Interviewer: The target is the pilus assembly protein PilM, from the FCB group: MIGSGSKYCTGVHITDDAVYAVQMSRRRKTISLSACARVDLPDPYQLPERLAEDVDRAALAAALRQLAVAGVECQRPYFGLGGTSSFVKRRFLIPNSRTETREQLMWEARQSLEDDYDDFVLDVLQTSRYGFVVAARREVLELYGVLCRQAKIGKPGFDMIPFALVNALEGGGAARDEGSDLLVQLEAAQGRVVLMRDGEFEAEAVWDWEDEGTAVSAARIDLLRSYVEGLLDTGQGTEAADRVWLASAQALDAGEHLAGLGRSITPLDPFAQLRRRTSADEALEAMPGGGAALAVAAGLAFRGLADV

The starting design is a 74-residue minibinder: SLEEELRRDKEAGYDLSPLNPMDRADYLREAERLRARGMSPEEQAEEIVELMRRDGVLSPSAVEAMKERVRRNG

Backbone model:
């Protein structure tokens, strides 16, 4: 009965110190968590520079091959983009002005990128309030193809990390069509926040930490608060978010120190609505940071299931 | 020209070169708008740096350093 209405994919999130993977399957309208895993990486691991270097890419391919040993199959892998090789550019849509179309957004991207236009693969996302130009460097996408061939896994699909985080909230059943949601991801080298408003992606901030440490600290929390204040700044004051979602292991560790960022602070559980195979459930229970640590990988898996 | 505008802004105490190209284009257009209003280079730079902070493009410490350098250079 394999392939008779059943589909699957694997979200693969490469961080600076680990590879996280989430395999999901869908039969009809039922989504199941089939497997998940974490494979440690040598420190530090910075993409995309590491993909361009043969030795570093080979080490990453070896780590990806270890996913099969952990029970994760990667015939349809989806990777997250979010480094210096990609971007999401917001364009404002005003309710009483002409609505930007895909063609207009692409034309604007062409004008802004000029001679660099052909270096990027471009796409467009529209929400009720904004249009977005989504871009990734073509060479980096090709290097992921090389990586996957070296790892003996399937051809890569892609999504932007901020969209994967949104997908994780939606797939976990926590999305709503009103209010503000702040998704917080804290990693060893980098922090990220994603702002959703009324159930839609609105903005993100991404930064490198200013210290040489690898763990949550008071200085890192202060820096996070400053970026959140910038995103929530209305020009007439800063409002708190209605809900804050902890979307990484370090964000969970910081949880009580994030008081005041929002009216509620909750671990993101991308698997709350999913059936779980016994072995996947056991792996999840053993996972440091649980579902929160797997949020991006889960969002990538949700994206891959939607593409089929 | 784009190169001349980037050089002018860098001489004024901020550098747009590291930004993705679409962000860079937006901030250059805003700088031109502020210049057309008669704002001094120092005033333009302070407004652009503050906008970059609100957009989440610069860390708070980078914002304060740029504002201080703009004030001393202006």
């Amino acid at each position: 009965m394999i392939g008779s209405g059943s589909k699957y994919c694997t979200g693969v999130h490469i961080t600076d110190d680990a590879v996280y993977a989430v395999q999901m399957s869908r039969r009809r309208k039922t989504i199941s968590l089939s497997a998940c895993a974490r494979v440690d990486l040598p420190d530090p691991y910075q993409l995309p520079e590491r993909l361009a270097e043969d030795v570093d890419r080979a080490a990453l391919a070896a780590a990806l091959r270890q996913l099969a040993v952990a029970g994760v199959e990667c015939q349809r892998p989806y990777f997250g983009l979010g480094g210096t090789s990609s971007f999401v550019k917001r364009r404002f849509l005003i309710p009483n002005s002409r609505t930007e179309t895909r063609e207009q957004l692409m034309w604007e991207a062409r004008q802004s990128l000029e001679d660099d236009y052909d270096d990027f693969v471009l796409d467009v996302l529209q929400t009720s309030r904004y249009g977005f130009v989504v871009a990734a460097r073509r060479e980096v996408l090709e290097l992921y193809g090389v990586l996957c061939r070296q790892a003996k896994i399937g051809k890569p699909g892609f999504d932007m990390i901020p969209f994967a985080l949104v997908n994780a909230l939606e797939g976990g059943g926590a999305a709503r069509d009103e209010g503000s949601d702040l998704l917080v991801q804290l990693e060893a080298a980098q922090g990220r926040v994603v702002l959703m408003r009324d159930g839609e992606f609105e903005a993100e901030a991404v930064w490198d930490w200013e210290d040489e440490g690898t763990a949550v600290s008071a200085a890192r929390i202060d820096l996070l608060r400053s970026y959140v204040e910038g995103l929530l700044d209305t020009g007439q004051g800063t409002e708190a978010a209605d809900r804050v979602w902890l979307a990484s292991a370090q964000a969970l560790d910081a949880g009580e120190h994030l008081a005041g960022l929002g009216r509620s602070i909750t671990p993101l559980d991308p698997f709350a609505q999913l059936r779980r195979r016994t072995s996947a459930d056991e792996a999840l229970e053993a996972m440091p940071g649980g579902g929160a640590a797997l949020a991006v990988a889960a969002g990538l898996a949700f994206r891959g299931l939607a593409d089929v | 020209s784009l190169e001349e505008e980037l050089r002018r802004d860098k001489e004024a105490g901020y550098d747009l070169s590291p930004l993705n190209p679409m962000d860079r284009a937006d901030y250059l257009r805003e700088a031109e708008r502020l210049r057309a209003r008669g704002m001094s280079p120092e005033e333009q730079a302070e407004e652009i740096v503050e906008l970059m902070r609100r957009d989440g493009v610069l860390s708070p410490s980078a914002v304060e350093a740029m504002k201080e350098r703009v004030r001393r250079n202006g």

Where do they meet?

Designer: The binder's second helix faces the target's Phe87, Lys89, Arg91 and Leu113, while its later helices lie near the target's Glu210, Tyr227 and Asp233. None of these binders has been made or tested; structures and outcomes alike are computed.

Interviewer: How does swapping the binder's methionine 22 to serine compare with the start?

Designer: Behind it, as predicted. Met22, in helix 2, nestles among the target's Phe87, Lys89, Ala109, Ser112 and Val133. Small, polar serine probably leaves that pocket unfilled, and no reliable binding mode emerges.

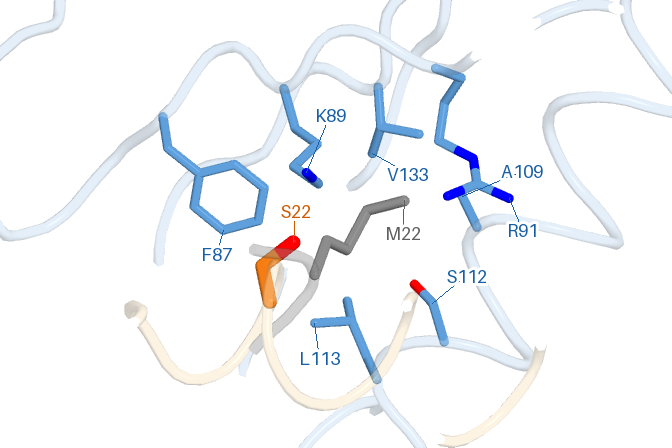
Methionine 22 to serine, old side chain gray and new orange, with target residues including Phe87 and Val133 in blue. In every panel, a dashed line is a polar contact in that particular model; only those that persist from model to model count as bonds in the text.

Interviewer: Does methionine 22 to arginine help or harm?

Designer: It harms predicted binding, leaving the placement uncertain. Arginine has length, but its charge probably suits this largely nonpolar pocket poorly.

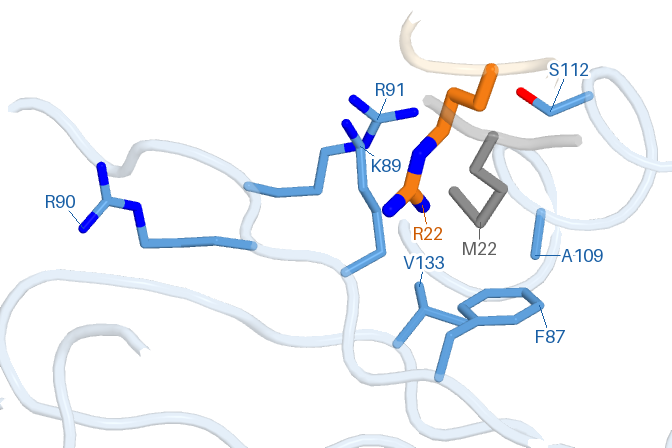
Methionine 22 to arginine, overlaid on the earlier pose near target Phe87 and Lys89.

Interviewer: Would proline 21 to asparagine compromise the hold?

Designer: Yes, the prediction is weaker, with no dependable pose. Pro21 rests against target Leu113 as helix 2 begins, and asparagine may sacrifice both nonpolar contact and rigidity.

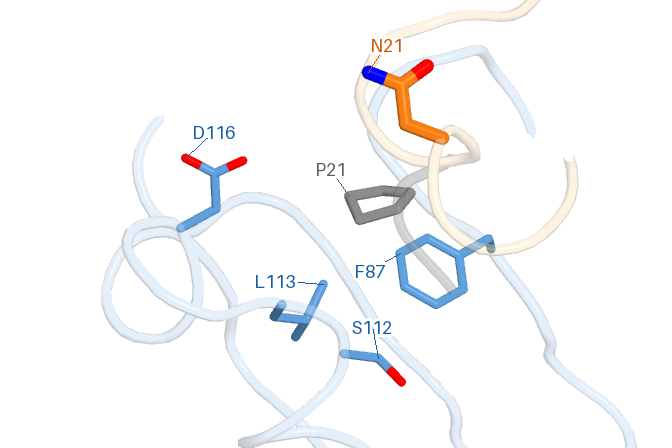
Proline 21 to asparagine, overlaid on the earlier pose near target Leu113.

Interviewer: How does methionine 22 to alanine stack up?

Designer: Behind the baseline in predicted binding, without a settled pose. Alanine is nonpolar but short, suggesting that the pocket also needs bulk.

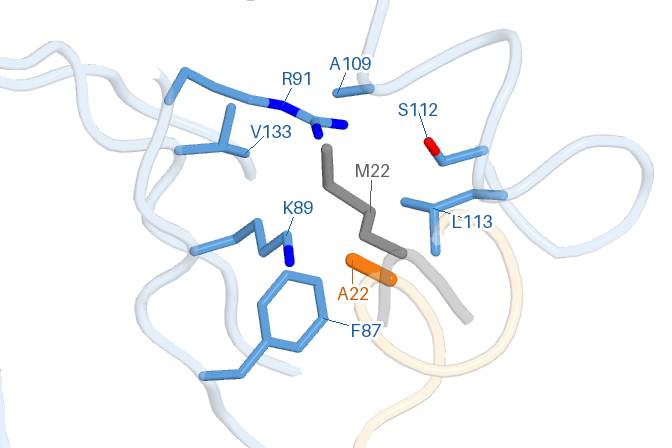
Methionine 22 to alanine, with target Phe87, Ala109 and Val133.

Interviewer: Does glutamate 64 to arginine help or harm?

Designer: It helps predicted binding and becomes the baseline. Glu64, in helix 4, has no steady partner, whereas arginine forms a salt bridge with target Glu210. The binder also shifts: its Asp26 gains a hydrogen bond to target Ser112, its Glu50 and Arg54 leave target Asp233, and its Pro21 leaves target Leu113. The bridge may therefore be only part of the explanation.

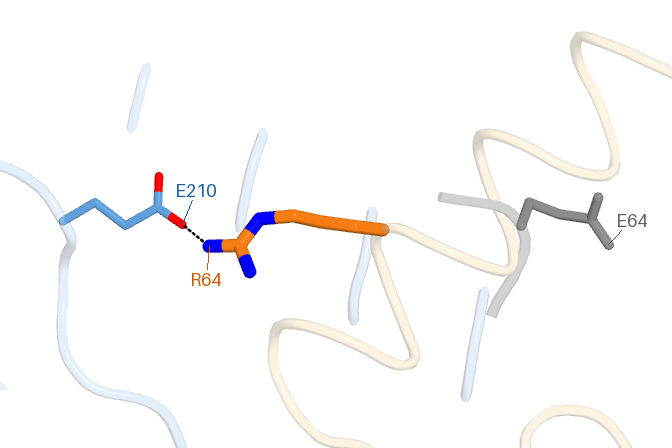
Glutamate 64 to arginine beside target Glu210, with the old binder overlaid on the new pose.

Interviewer: Would glycine 56 to leucine loosen the hold?

Designer: Unlikely; the modelled hold tightens, and the swap stays. This loop glycine only grazes the target's Arg90, Ala203 and Glu204. Leucine reaches target Leu231, plausibly burying more nonpolar surface. Binder Leu2 also gains contact with target Leu113 and Asp116, though binder Arg53 and Arg54 lose hydrogen bonds.

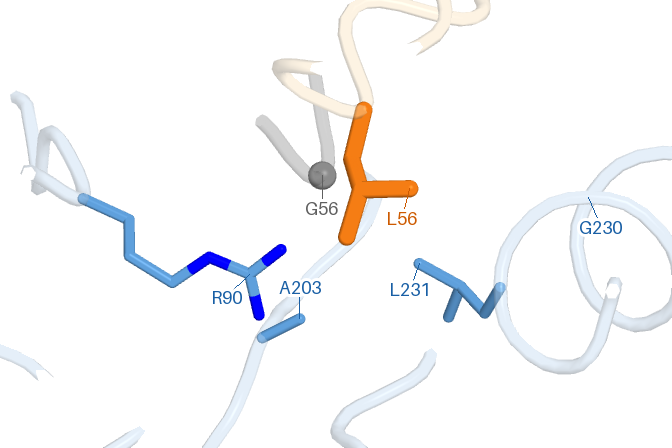
Glycine 56 to leucine, with target Arg90 and Leu231.

Interviewer: How does a candidate with alanine 25 to serine, aspartate 26 to glutamate and lysine 67 to glutamate compare?

Designer: It is predicted to be ahead, so all three carry forward. In helix 2, Ser25 hydrogen-bonds to the backbone of target Ser112, which alanine only brushes. The longer Glu26 keeps aspartate's bridges to target Lys89 and Arg91 and its hydrogen bond to Ser112, and adds packing there. Position 67 has no steady contact either way. Elsewhere, binder Asp55 pairs with target Lys89, and binder Pro21 regains target Leu113. No single swap can take the credit.

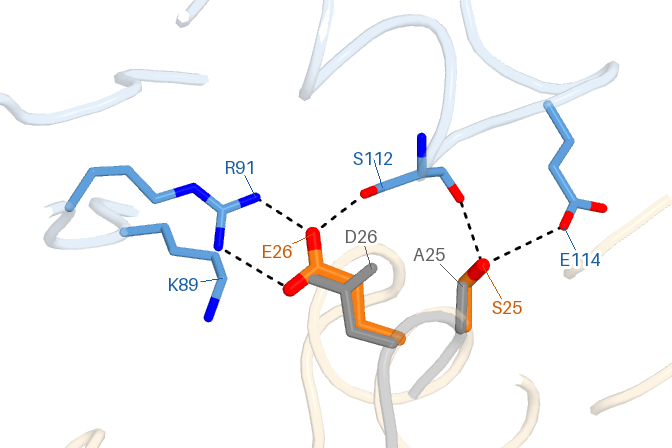
Aspartate 26 to glutamate and alanine 25 to serine, with target Lys89, Arg91 and Ser112.

Interviewer: Does serine 61 to glutamate help or harm?

Designer: Neither, really, in the prediction, so the baseline stands. In the current pose, neither side chain at this helix 4 position steadily engages the target.

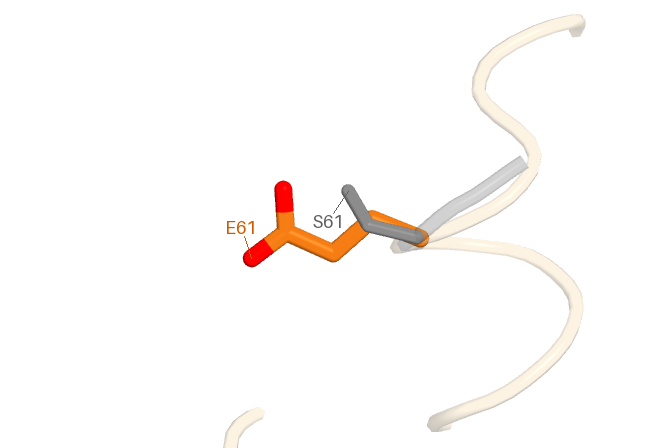
Serine 61 to glutamate, with no target residue close enough to draw.

Interviewer: Would arginine 29 to phenylalanine, arginine 53 to tyrosine and arginine 54 to proline compromise the hold?

Designer: Yes, severely, by prediction, and no convincing pose remains. Arg29 pairs with target Glu114 and Arg53 with target Asp233, salt bridges that neutral rings cannot make. Arg54 only skims target Arg90, but proline could distort helix 3.

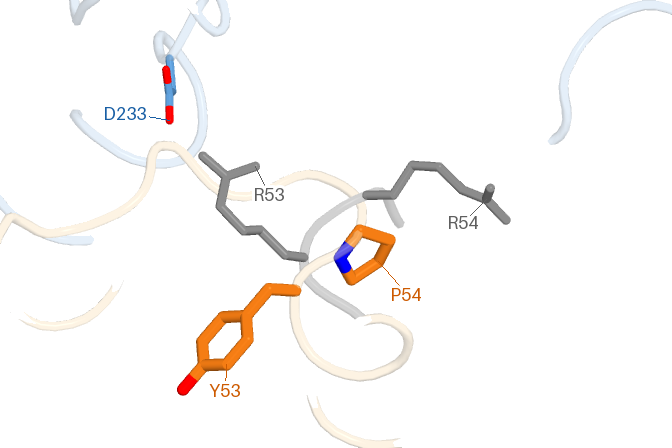
Arginine 53 to tyrosine and arginine 54 to proline, overlaid on the earlier pose near target Asp233.

Interviewer: Where do leucine 2 to methionine, leucine 58 to alanine and serine 59 to aspartate land?

Designer: Far behind in predicted binding. Met2, in helix 1, loses leucine's contacts with target Leu113 and Asp116. The loop's Leu58 lies against target Tyr227, Gly230 and Leu231, while alanine scarcely reaches Tyr227. Position 59 stays marginal. Lost packing at either leucine could be responsible.

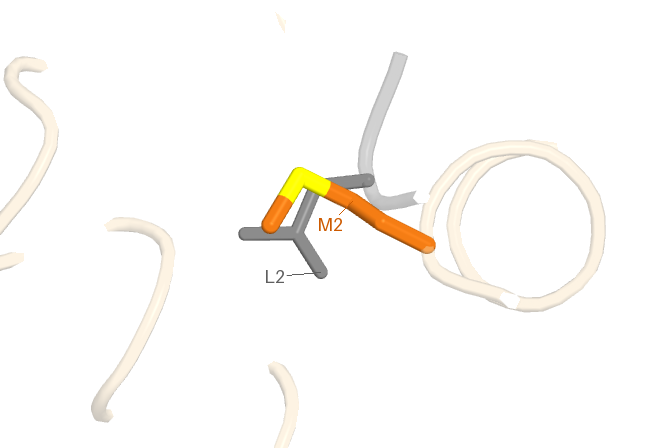
Leucine 2 to methionine, with the old binder overlaid on the new pose and no target residue nearby.

Interviewer: Do asparagine 20 to glutamine, arginine 29 to lysine and arginine 53 to lysine help or harm?

Designer: They greatly harm predicted binding, and the pose becomes unreliable. Asn20, in a loop, touches target Phe87, and the arginines bridge to target Glu114 and Asp233. Charge is preserved, so reach or shape probably matters somewhere among them.

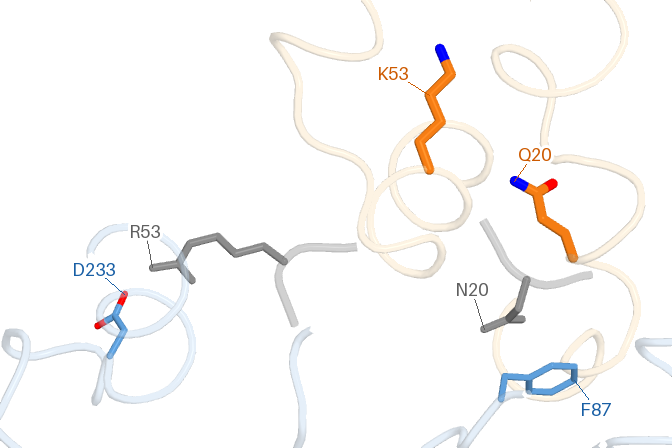
Asparagine 20 to glutamine and arginine 53 to lysine, overlaid on the earlier pose near target Phe87 and Asp233.

Interviewer: Would glutamate 26 to aspartate, leucine 56 to aspartate and proline 60 to alanine weaken the hold?

Designer: Yes, the expected loss is large, with no clear placement. Leu56 now leans on target Arg90, packing that aspartate may not replace, while Pro60 only grazes target Tyr227. Shortening Glu26 may cost contact with target Ser112, but earlier baselines dock with Asp26, so the cause is unresolved.

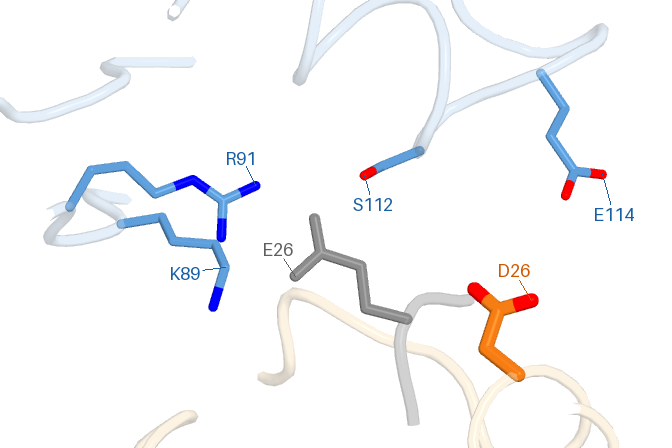
Glutamate 26 to aspartate, overlaid on the earlier pose near target Lys89, Arg91 and Ser112.

Interviewer: How do serine 1 to glycine, glutamate 26 to aspartate and tyrosine 27 to phenylalanine compare?

Designer: Far behind, as computed, with no trustworthy pose. Ser1 and Tyr27 hardly meet target Asp116 and Lys89, respectively. That casts suspicion on the shorter acid at 26, although the other swaps might affect the binder's own structure.

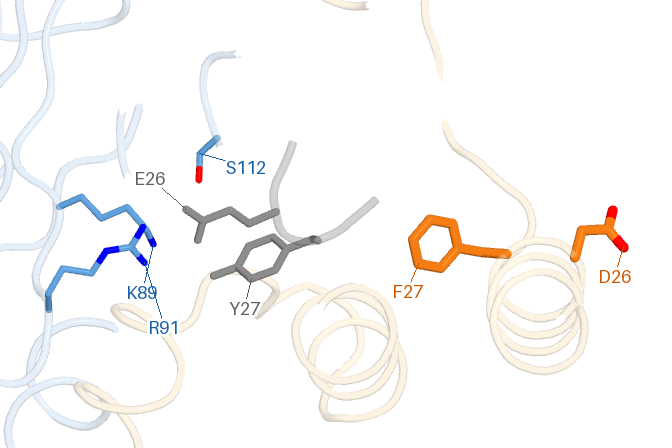
Glutamate 26 to aspartate and tyrosine 27 to phenylalanine, overlaid on the earlier pose near target Lys89 and Arg91.

Interviewer: Do asparagine 20 to isoleucine, methionine 22 to serine and glutamate 26 to tyrosine help or harm?

Designer: They harm modelled binding greatly, leaving the docking unresolved. Together they alter the contact with target Phe87, remove the pocket-filling methionine and take away the charge paired with target Lys89 and Arg91. Only serine 22 is also seen to hurt alone.

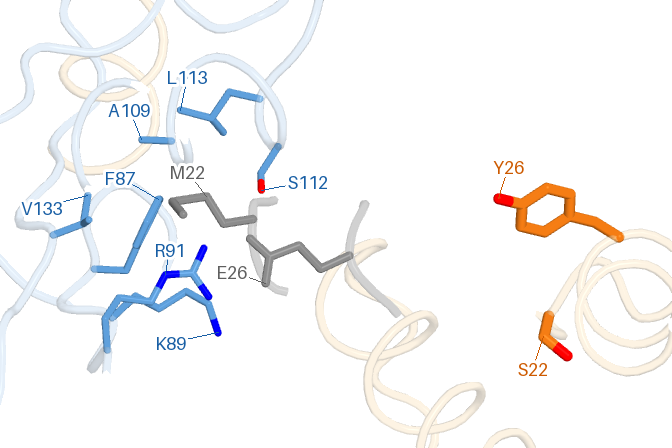
Methionine 22 to serine and glutamate 26 to tyrosine, overlaid on the earlier pose near target Phe87, Lys89 and Arg91.

Interviewer: Would leucine 56 to glutamate compromise the hold?

Designer: Yes, the predicted hold is far weaker. Glutamate trades packing against target Arg90 for a salt bridge with it, but the pose shifts and binder Leu2 loses target Leu113 and Asp116. The charge pair apparently cannot repay that lost packing.

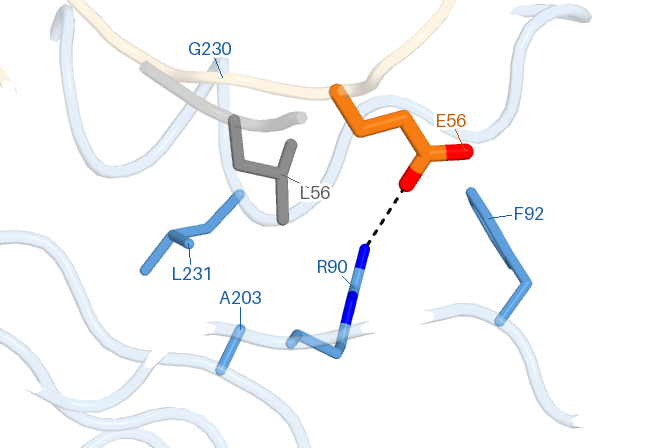
Leucine 56 to glutamate, with target Arg90, Phe92 and Leu231.

Interviewer: How do asparagine 20 to aspartate, aspartate 23 to glutamate and serine 59 to aspartate stack up?

Designer: Roughly level in the prediction, so they are not kept. Asp20 retains contact with target Phe87, Glu23 keeps the bridge to target Lys89 and adds packing, and position 59 still only brushes target Tyr227. Meanwhile binder Glu26 loses its Lys89 bridge and binder Pro21 loses target Leu113, perhaps offsetting any gain.

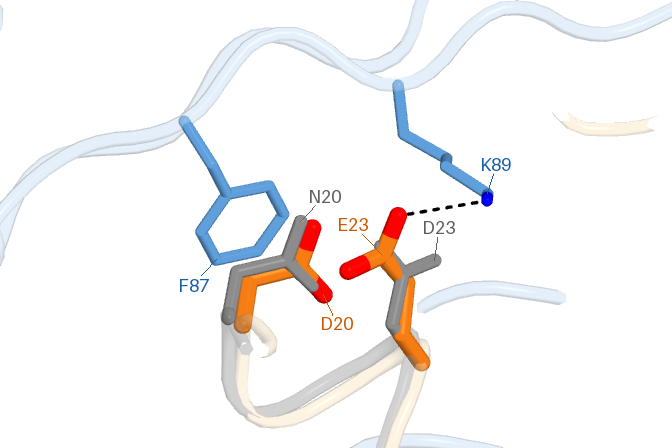
Aspartate 23 to glutamate and asparagine 20 to aspartate, with target Phe87 and Lys89.

Interviewer: Do serine 1 to asparagine, glutamate 26 to lysine and leucine 58 to lysine help or harm?

Designer: They harm predicted binding badly, and no credible pose appears. Ser1 is peripheral, but Lys26 would face the target's positive Lys89 and Arg91, and Lys58 would bring charge against its Tyr227 and Leu231. Either could explain the loss.

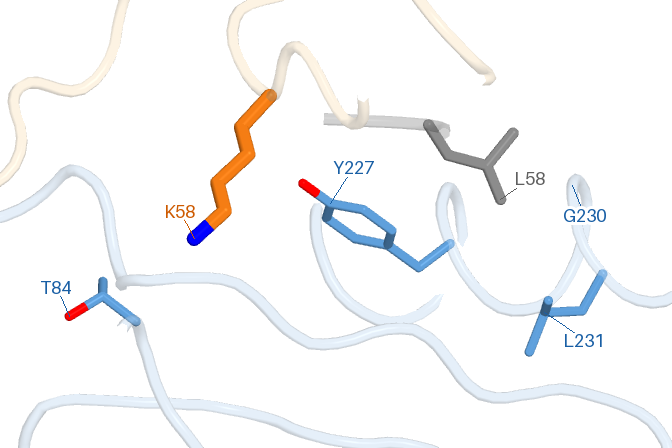
Leucine 58 to lysine, overlaid on the earlier pose near target Tyr227, Gly230 and Leu231.

Interviewer: Which design comes out best overall?

Designer: The one carrying Ser25, Glu26, Leu56, Arg64 and Glu67. It is predicted to bind far better than the start, with a confidently modelled interface.

Its sequence is: SLEEELRRDKEAGYDLSPLNPMDRSEYLREAERLRARGMSPEEQAEEIVELMRRDLVLSPSAVRAMEERVRRNG

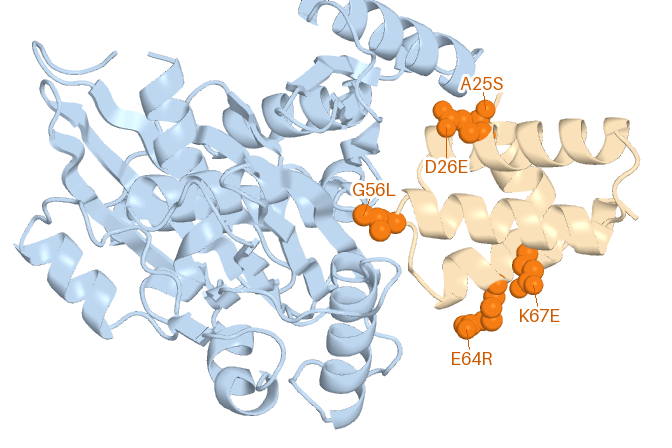
The final complex, target pale blue and binder pale orange, with side chains that differ from the start as orange spheres.

Interviewer: What does this target want from a binder?

Designer: The predictions favor a long nonpolar side chain, Met22, in the pocket around target Phe87, with binder Pro21 alongside. They favor acids at binder positions 23, 26 and 55 facing target Lys89, with Glu26 also reaching target Arg91 and binder Ser25 bonding to target Ser112.

Binder leucines 2, 56 and 58 supply packing against target Leu113, Arg90 and Tyr227, respectively, while binder arginines 29 and 53 meet target Glu114 and Asp233. Of those, only position 56 is varied alone. Arginine is also favored at binder position 64, although its bridge to target Glu210 does not persist in the final interface.

The predictions argue against shrinking or charging binder position 22 and against an acid at 56. Less directly, they discourage shortening Glu26, removing its negative charge, or giving up the nonpolar bulk of Leu58.